User: How can a nanobody grip a surface that mixes acidic side chains, exposed backbone and a few hydrophobic residues? The target is the biotin carboxyl carrier protein of Eubacterium acetyl-CoA carboxylase.

Target: MGIDDIKNLIREVSQADIDTFEYEENNTRVYISKNSGGNNVSENISTEKNITKTDIADINMDNKEENINEKEIISPLVGTVYLAPGENEEPFVSVGDKIEKGQIVAIVEAMKLMNEIEADCSGTLKKICVKNGEAVEYAQSLFIIEE

Starting nanobody: EVQLQASGGGLVQAGGSLRLSCAASGRTRYVQAMAWFRQAPGKEREFVTAIGHSGDSTSYTDSVKGRFTISRDNAKNTVYLEMNSLKPEDTAVYYCATRGVGGINQVESPEKIKYWGQGTQVTVSS

Advisor: Burying polar groups strips away their water, so they need replacement partners, while hydrophobic groups need a close fit. All structures and binding effects here are model predictions, and experiments might disagree. Numbering is sequential along each chain. Substituted residues are the binder's, and the partners they touch are the target's.

User: What do p.Gly55Asn and p.Val101Met do?

Advisor: Gly55 in CDR2 grazes target Glu100, and Val101 in CDR3 packs against Pro85, Glu90 and Phe92. The pair is predicted to bind more tightly and becomes the current lead. Asn55 makes no stable contact, while Met101 adds Pro91. Its longer, flexible chain may cover this patch better, though neither substitution is tested alone.

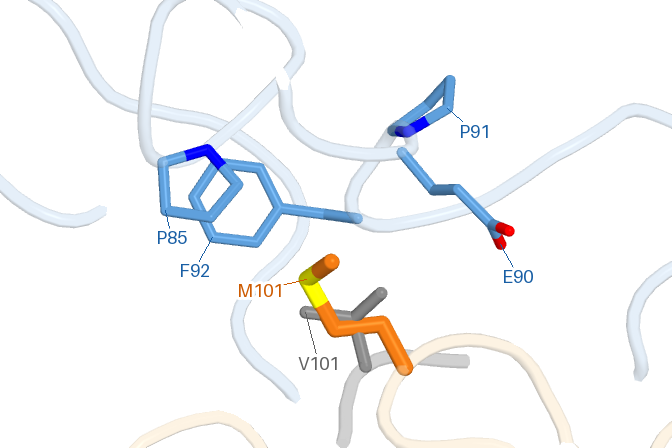
p.Val101Met beside target Pro85, Glu90, Pro91 and Phe92, with the old side chain gray, the new orange and the target blue. These views use one predicted model apiece and draw its polar contacts as dashes; some don't hold up in repeat predictions, and the text doesn't count them.

User: And p.Asp56Asn with p.Lys114His?

Advisor: Asp56 has no stable contact, and Lys114 in CDR3 only brushes target Glu90. Predicted affinity decreases sharply, so both are dropped. Asn56 grazes Glu100 and His114 hydrogen-bonds to Glu90. These contacts do not explain the loss, though removing a positive charge near glutamate might.

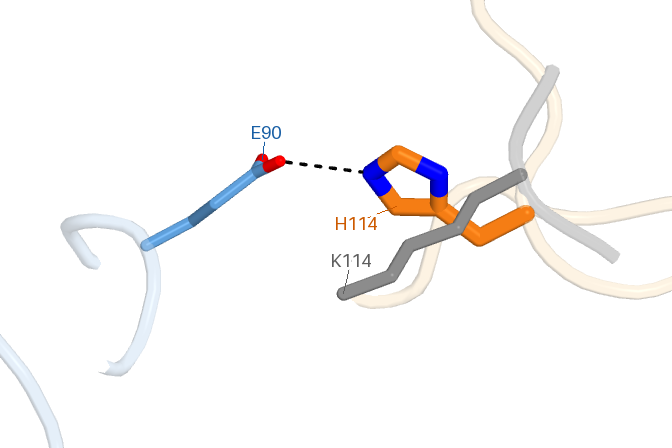
p.Lys114His beside target Glu90.

User: How about p.Arg29Ser with p.Met101Gly?

Advisor: Arg29 in CDR1 forms a salt bridge with target Glu116, and Met101 covers the Phe92 patch. This round is predicted to be very harmful, leaving the lead unchanged. Both replacements barely reach the target, so lost charge pairing and lost packing probably combine.

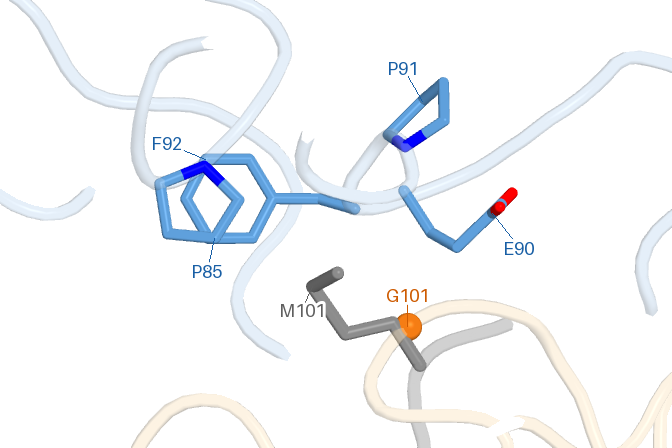
p.Met101Gly beside target Pro85, Glu90, Pro91 and Phe92.

User: What follows from p.His53Lys with p.Ser54Asn?

Advisor: Both CDR2 residues hydrogen-bond to target Glu100, and His53 also contacts the target's Gly102 and Gln103. Predicted affinity increases, and both join the lead. Lys53 retains only its backbone bond to Glu100, while Asn54 keeps serine's bonds, packs on Glu100 and reaches the Lys101 backbone. The longer amide or the added positive charge could be responsible.

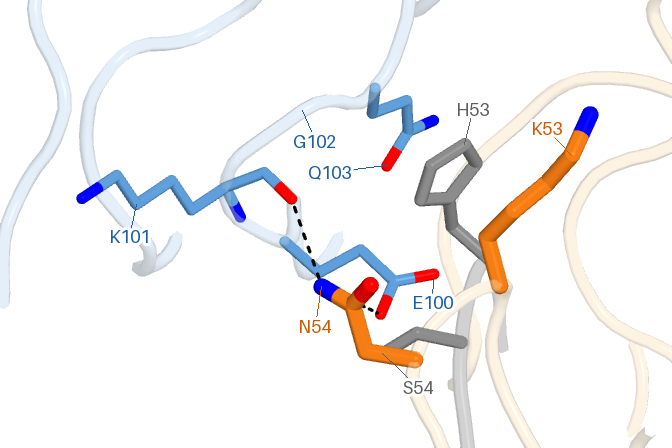
p.His53Lys and p.Ser54Asn beside target Glu100, Lys101, Gly102 and Gln103.

User: What about p.Asn54Ser with p.Asn105Tyr?

Advisor: Asn54 holds target Glu100, and Asn105 in CDR3 hydrogen-bonds to the Gly96 and Lys98 backbones. The variant is predicted to bind far more weakly and is discarded. Ser54 loses contact, and Tyr105 merely packs against Lys98 and Ile99, apparently a poor trade for the amide's bonds.

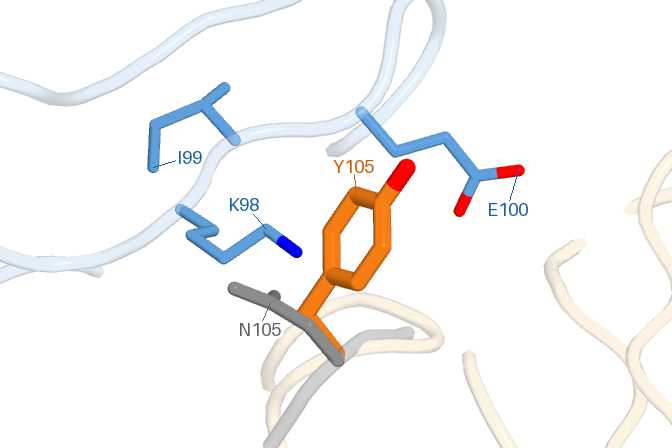
p.Asn105Tyr beside target Lys98, Ile99 and Glu100, with the old binder overlaid on the new pose.

User: And p.Arg27Lys with p.Gly103Ser?

Advisor: Arg27 in CDR1 pairs with target Glu89, and Gly103's backbone bonds to Asp97. Predicted affinity decreases steeply, so neither stays. Lys27 loses the salt bridge. Ser103 bonds to Asp97 and Gln103, but binder Gly102 loses its backbone bond to target Phe92, suggesting a disturbed CDR3.

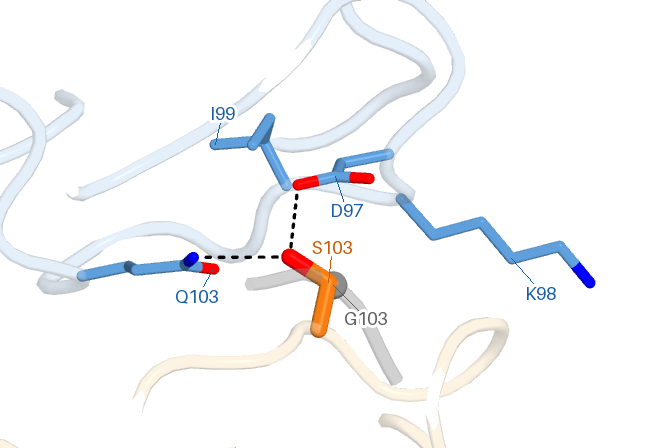
p.Gly103Ser beside target Asp97, Lys98, Ile99 and Gln103.

User: What happens with p.Ser57Tyr and p.Lys112Arg?

Advisor: Ser57 in CDR2 skims target Glu100, and Lys112 in CDR3 has no stable partner. The combination is predicted to be helpful and becomes the current lead. Tyr57 packs on Glu100 and hydrogen-bonds to the Lys98 and Ile99 backbones, while Arg112 remains unengaged. Tyrosine's reach is a plausible explanation, although its effect is not isolated.

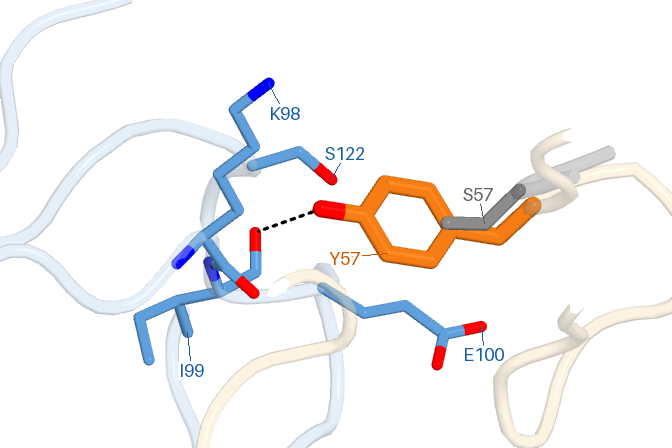
p.Ser57Tyr beside target Lys98, Ile99, Glu100 and Ser122.

User: How do p.Gly52Pro and p.Ile104Leu fare?

Advisor: Gly52 in CDR2 grazes target Glu100, and binder Ile104 pairs backbones with Lys98. They are predicted to bind more weakly and are dropped. Pro52 packs on Glu100 and Leu104 keeps the backbone bond. Binder Asn105 stops packing on Lys98, but the contacts give no clear cause.

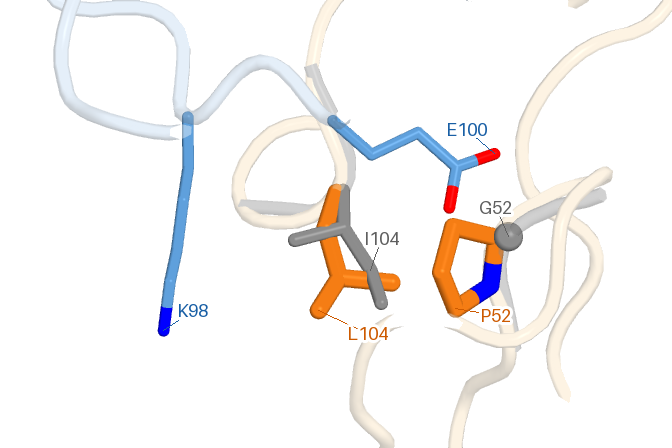
p.Ile104Leu and p.Gly52Pro beside target Lys98 and Glu100.

User: And p.Gly103His with p.Ile104Asp?

Advisor: The original backbones bond to target Asp97 and Lys98. Predicted affinity decreases greatly, and the lead stands. No reliable pose emerges, so explanations are tentative: histidine may crowd the loop, and aspartate may repel Asp97.

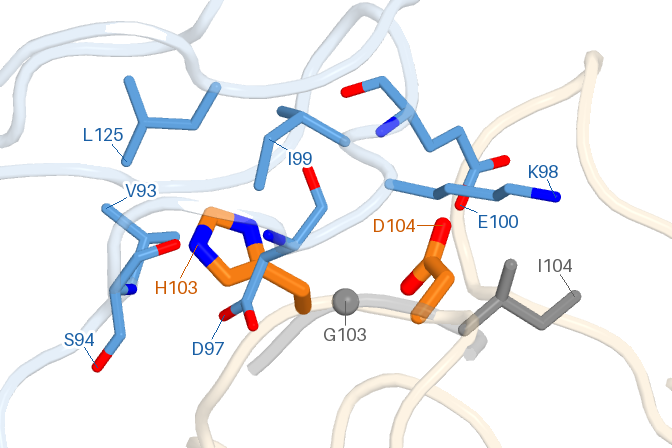
p.Gly103His and p.Ile104Asp overlaid on the earlier pose, near target Asp97, Lys98 and Ile99.

User: What about p.Asn54Gln with p.Gly103Leu?

Advisor: Both old residues use their backbones, Asn54 for target Glu100 and Gly103 for Asp97. The pair is predicted to be very harmful and is dropped. Its placement is uncertain, but position 103 may need glycine's small size or backbone freedom.

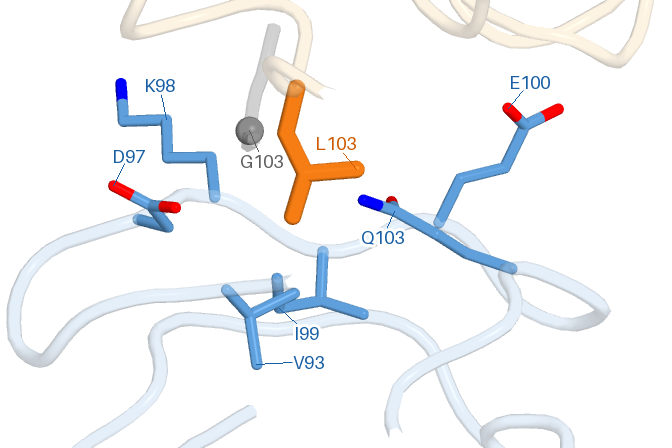
p.Gly103Leu overlaid on the earlier pose, near target Asp97, Lys98 and Gln103.

User: And p.Gly52Leu with p.Tyr57Asp?

Advisor: Gly52 lies by target Glu100, while Tyr57 packs on it and bonds to nearby backbone. This variant is predicted to bind much more weakly and is set aside. The model cannot place it confidently. Aspartate probably sacrifices the ring's reach while bringing negative charge toward Glu100.

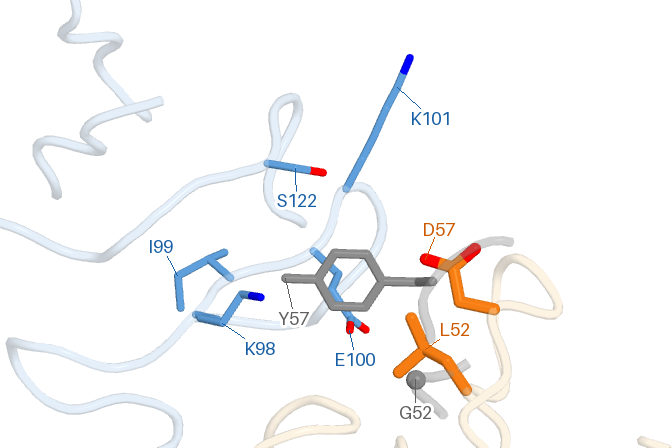
p.Tyr57Asp and p.Gly52Leu beside target Lys98, Ile99 and Glu100.

User: What do p.Tyr30Arg and p.Gly102Ile do?

Advisor: Tyr30 in CDR1 packs against target Pro85, Phe92 and Ile104 and hydrogen-bonds to Glu116. Binder Gly102 bonds through its backbone to Phe92 and Gln103. Predicted affinity decreases sharply, so neither is kept. The pose shifts, Arg30 disengages and Ile102 only skims the surface. Arginine seems ill suited to this hydrophobic patch.

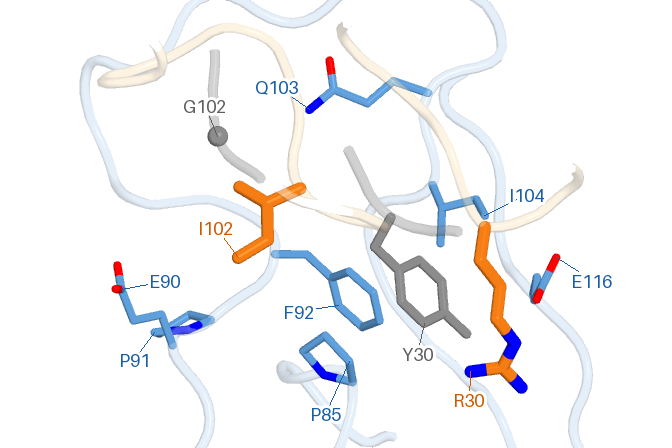
p.Tyr30Arg and p.Gly102Ile beside target Pro85, Phe92, Gln103, Ile104 and Glu116.

User: How about p.Arg29Ala with p.Gln32Thr?

Advisor: Arg29 pairs with target Glu116, while Gln32 in CDR1 bonds to Glu100 and packs on Gln103. The round is predicted to be very harmful, and the lead stays. Ala29 loses contact and Thr32 keeps only the packing. Both are probably too short for their acidic partners.

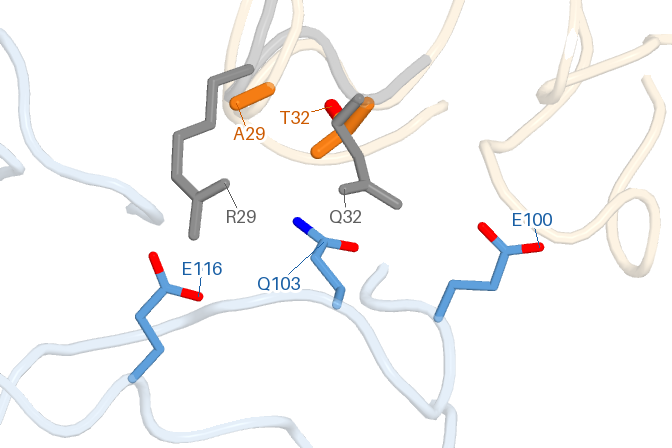
p.Gln32Thr and p.Arg29Ala beside target Glu100, Gln103 and Glu116.

User: And p.Arg29Ser with p.Gly52Ser?

Advisor: Arg29 bridges to target Glu116, and Gly52 just touches Glu100. Predicted affinity decreases, so both are dropped. Ser52 gains a hydrogen bond to Glu100, but Ser29 disengages and binder Asp56 sits near Glu100's like charge. The new bond apparently cannot compensate.

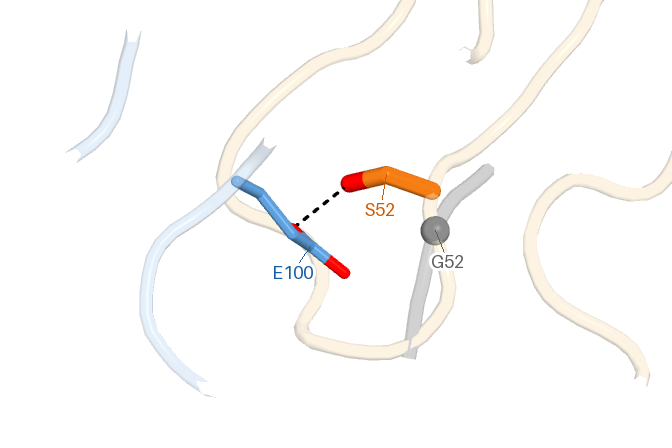
p.Gly52Ser beside target Glu100.

User: What about p.Tyr30Arg with p.Gly102Asn?

Advisor: Tyr30 and binder Gly102 both contact target Phe92, by ring and backbone respectively. The pair is predicted to bind far more weakly and is discarded. Asn102 bonds to the Pro91 and Phe92 backbones, but the pose shifts and Arg30 finds no partner. Since p.Tyr30Arg accompanies both substitutions at 102, it could account for either loss.

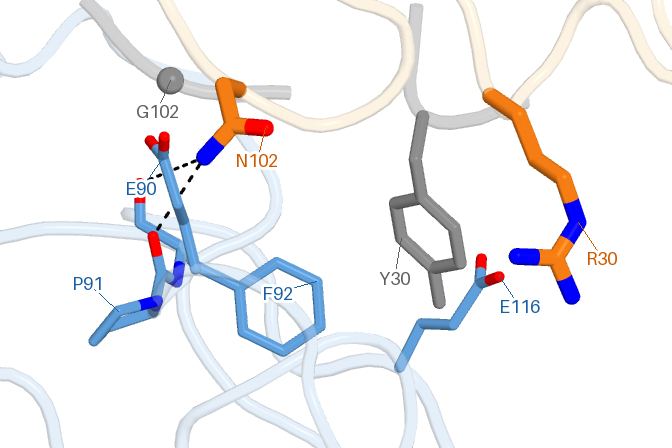
p.Gly102Asn and p.Tyr30Arg beside target Glu90, Pro91, Phe92 and Glu116, with the old binder overlaid on the new pose.

User: And p.Arg29Phe with p.Gly52His?

Advisor: Arg29 pairs with target Glu116, and Gly52 borders Glu100. Predicted affinity decreases greatly, leaving the lead in place. No dependable pose results. Phenylalanine cannot form a salt bridge, and histidine, like leucine, may be too bulky at 52.

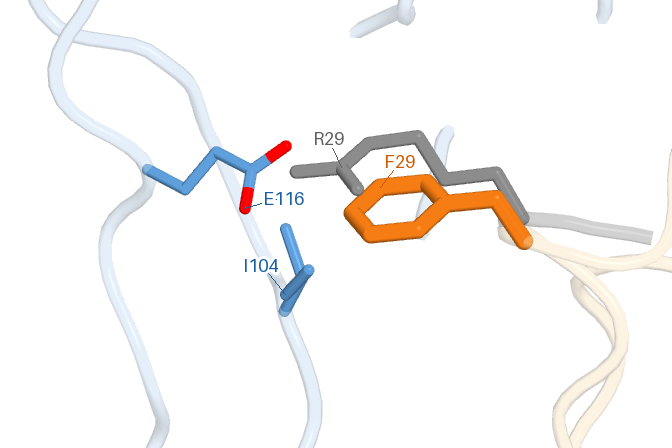
p.Arg29Phe overlaid on the earlier pose, near target Ile104 and Glu116.

User: How do p.Arg99Asp and p.Gly103Asn fare?

Advisor: Arg99 in CDR3 forms a salt bridge with target Glu90, and Gly103 bonds to Asp97. They are predicted to be very harmful and are dropped. Asp99 disengages, as charge reversal would suggest. Asn103 bonds to Lys98 and Gln103, but, as with Ser103, binder Gly102 loses its bond to target Phe92.

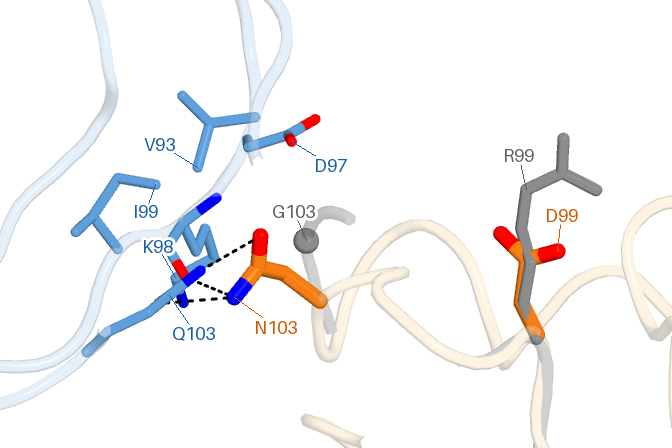
p.Gly103Asn and p.Arg99Asp, with target Asp97, Lys98 and Gln103 drawn and the old binder overlaid on the new pose.

User: And p.Tyr30Arg with p.Lys114Trp?

Advisor: Tyr30 covers the Phe92 patch, and in this lead Lys114 forms a salt bridge with target Glu90. The variant is predicted to bind much more weakly and is not kept. Its pose is uncertain, but losing both ring packing and charge pairing could explain that.

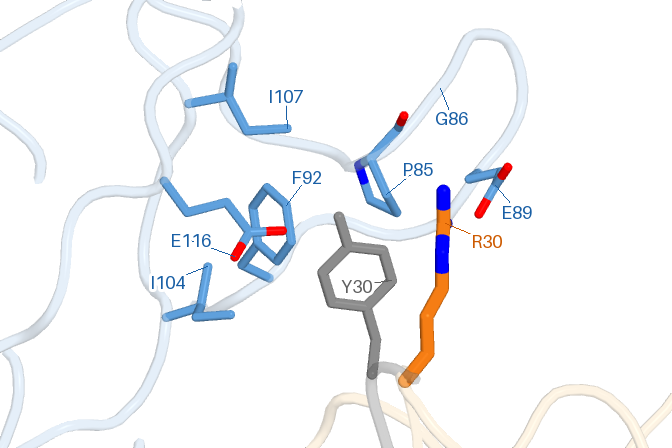
p.Tyr30Arg overlaid on the earlier pose, near target Pro85, Phe92, Ile104 and Glu116.

User: Which design is best overall?

Advisor: The one carrying p.His53Lys, p.Ser54Asn, p.Gly55Asn, p.Ser57Tyr, p.Val101Met and p.Lys112Arg. It is predicted to bind far more tightly than the start, with a confidently modelled interface.

Final nanobody: EVQLQASGGGLVQAGGSLRLSCAASGRTRYVQAMAWFRQAPGKEREFVTAIGKNNDYTSYTDSVKGRFTISRDNAKNTVYLEMNSLKPEDTAVYYCATRGMGGINQVESPERIKYWGQGTQVTVSS

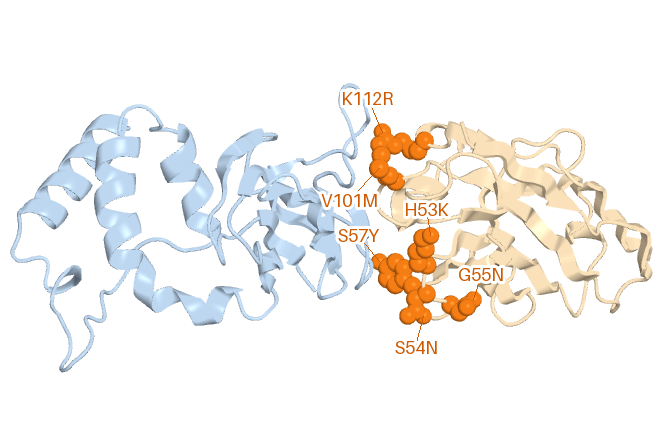
The final complex, with the target pale blue, the binder pale orange and substituted side chains as orange spheres.

User: What does this target want from a binder?

Advisor: Substitutions come in pairs, so individual roles are inferred. The predictions favor positive side chains facing the target's glutamates: Arg27 for Glu89, Arg29 for Glu116, and Arg99 and Lys114 for Glu90. They favor an aromatic ring at binder position 30 and a long hydrophobic chain at 101 over the target's Pro85 and Phe92.

Around target Glu100, they favor hydrogen bonding from binder Gln32, the backbones at 53 and 54, and a Tyr57 that reaches the neighboring target backbone. In CDR3, they favor glycines at 102 and 103, backbone pairing at 104, and amides at 105 and 106 beside target Asp97. They argue against removing salt bridges, adding acidic side chains, putting arginine at 30, or replacing the glycines at 52 and 103, even when the replacement adds a contact.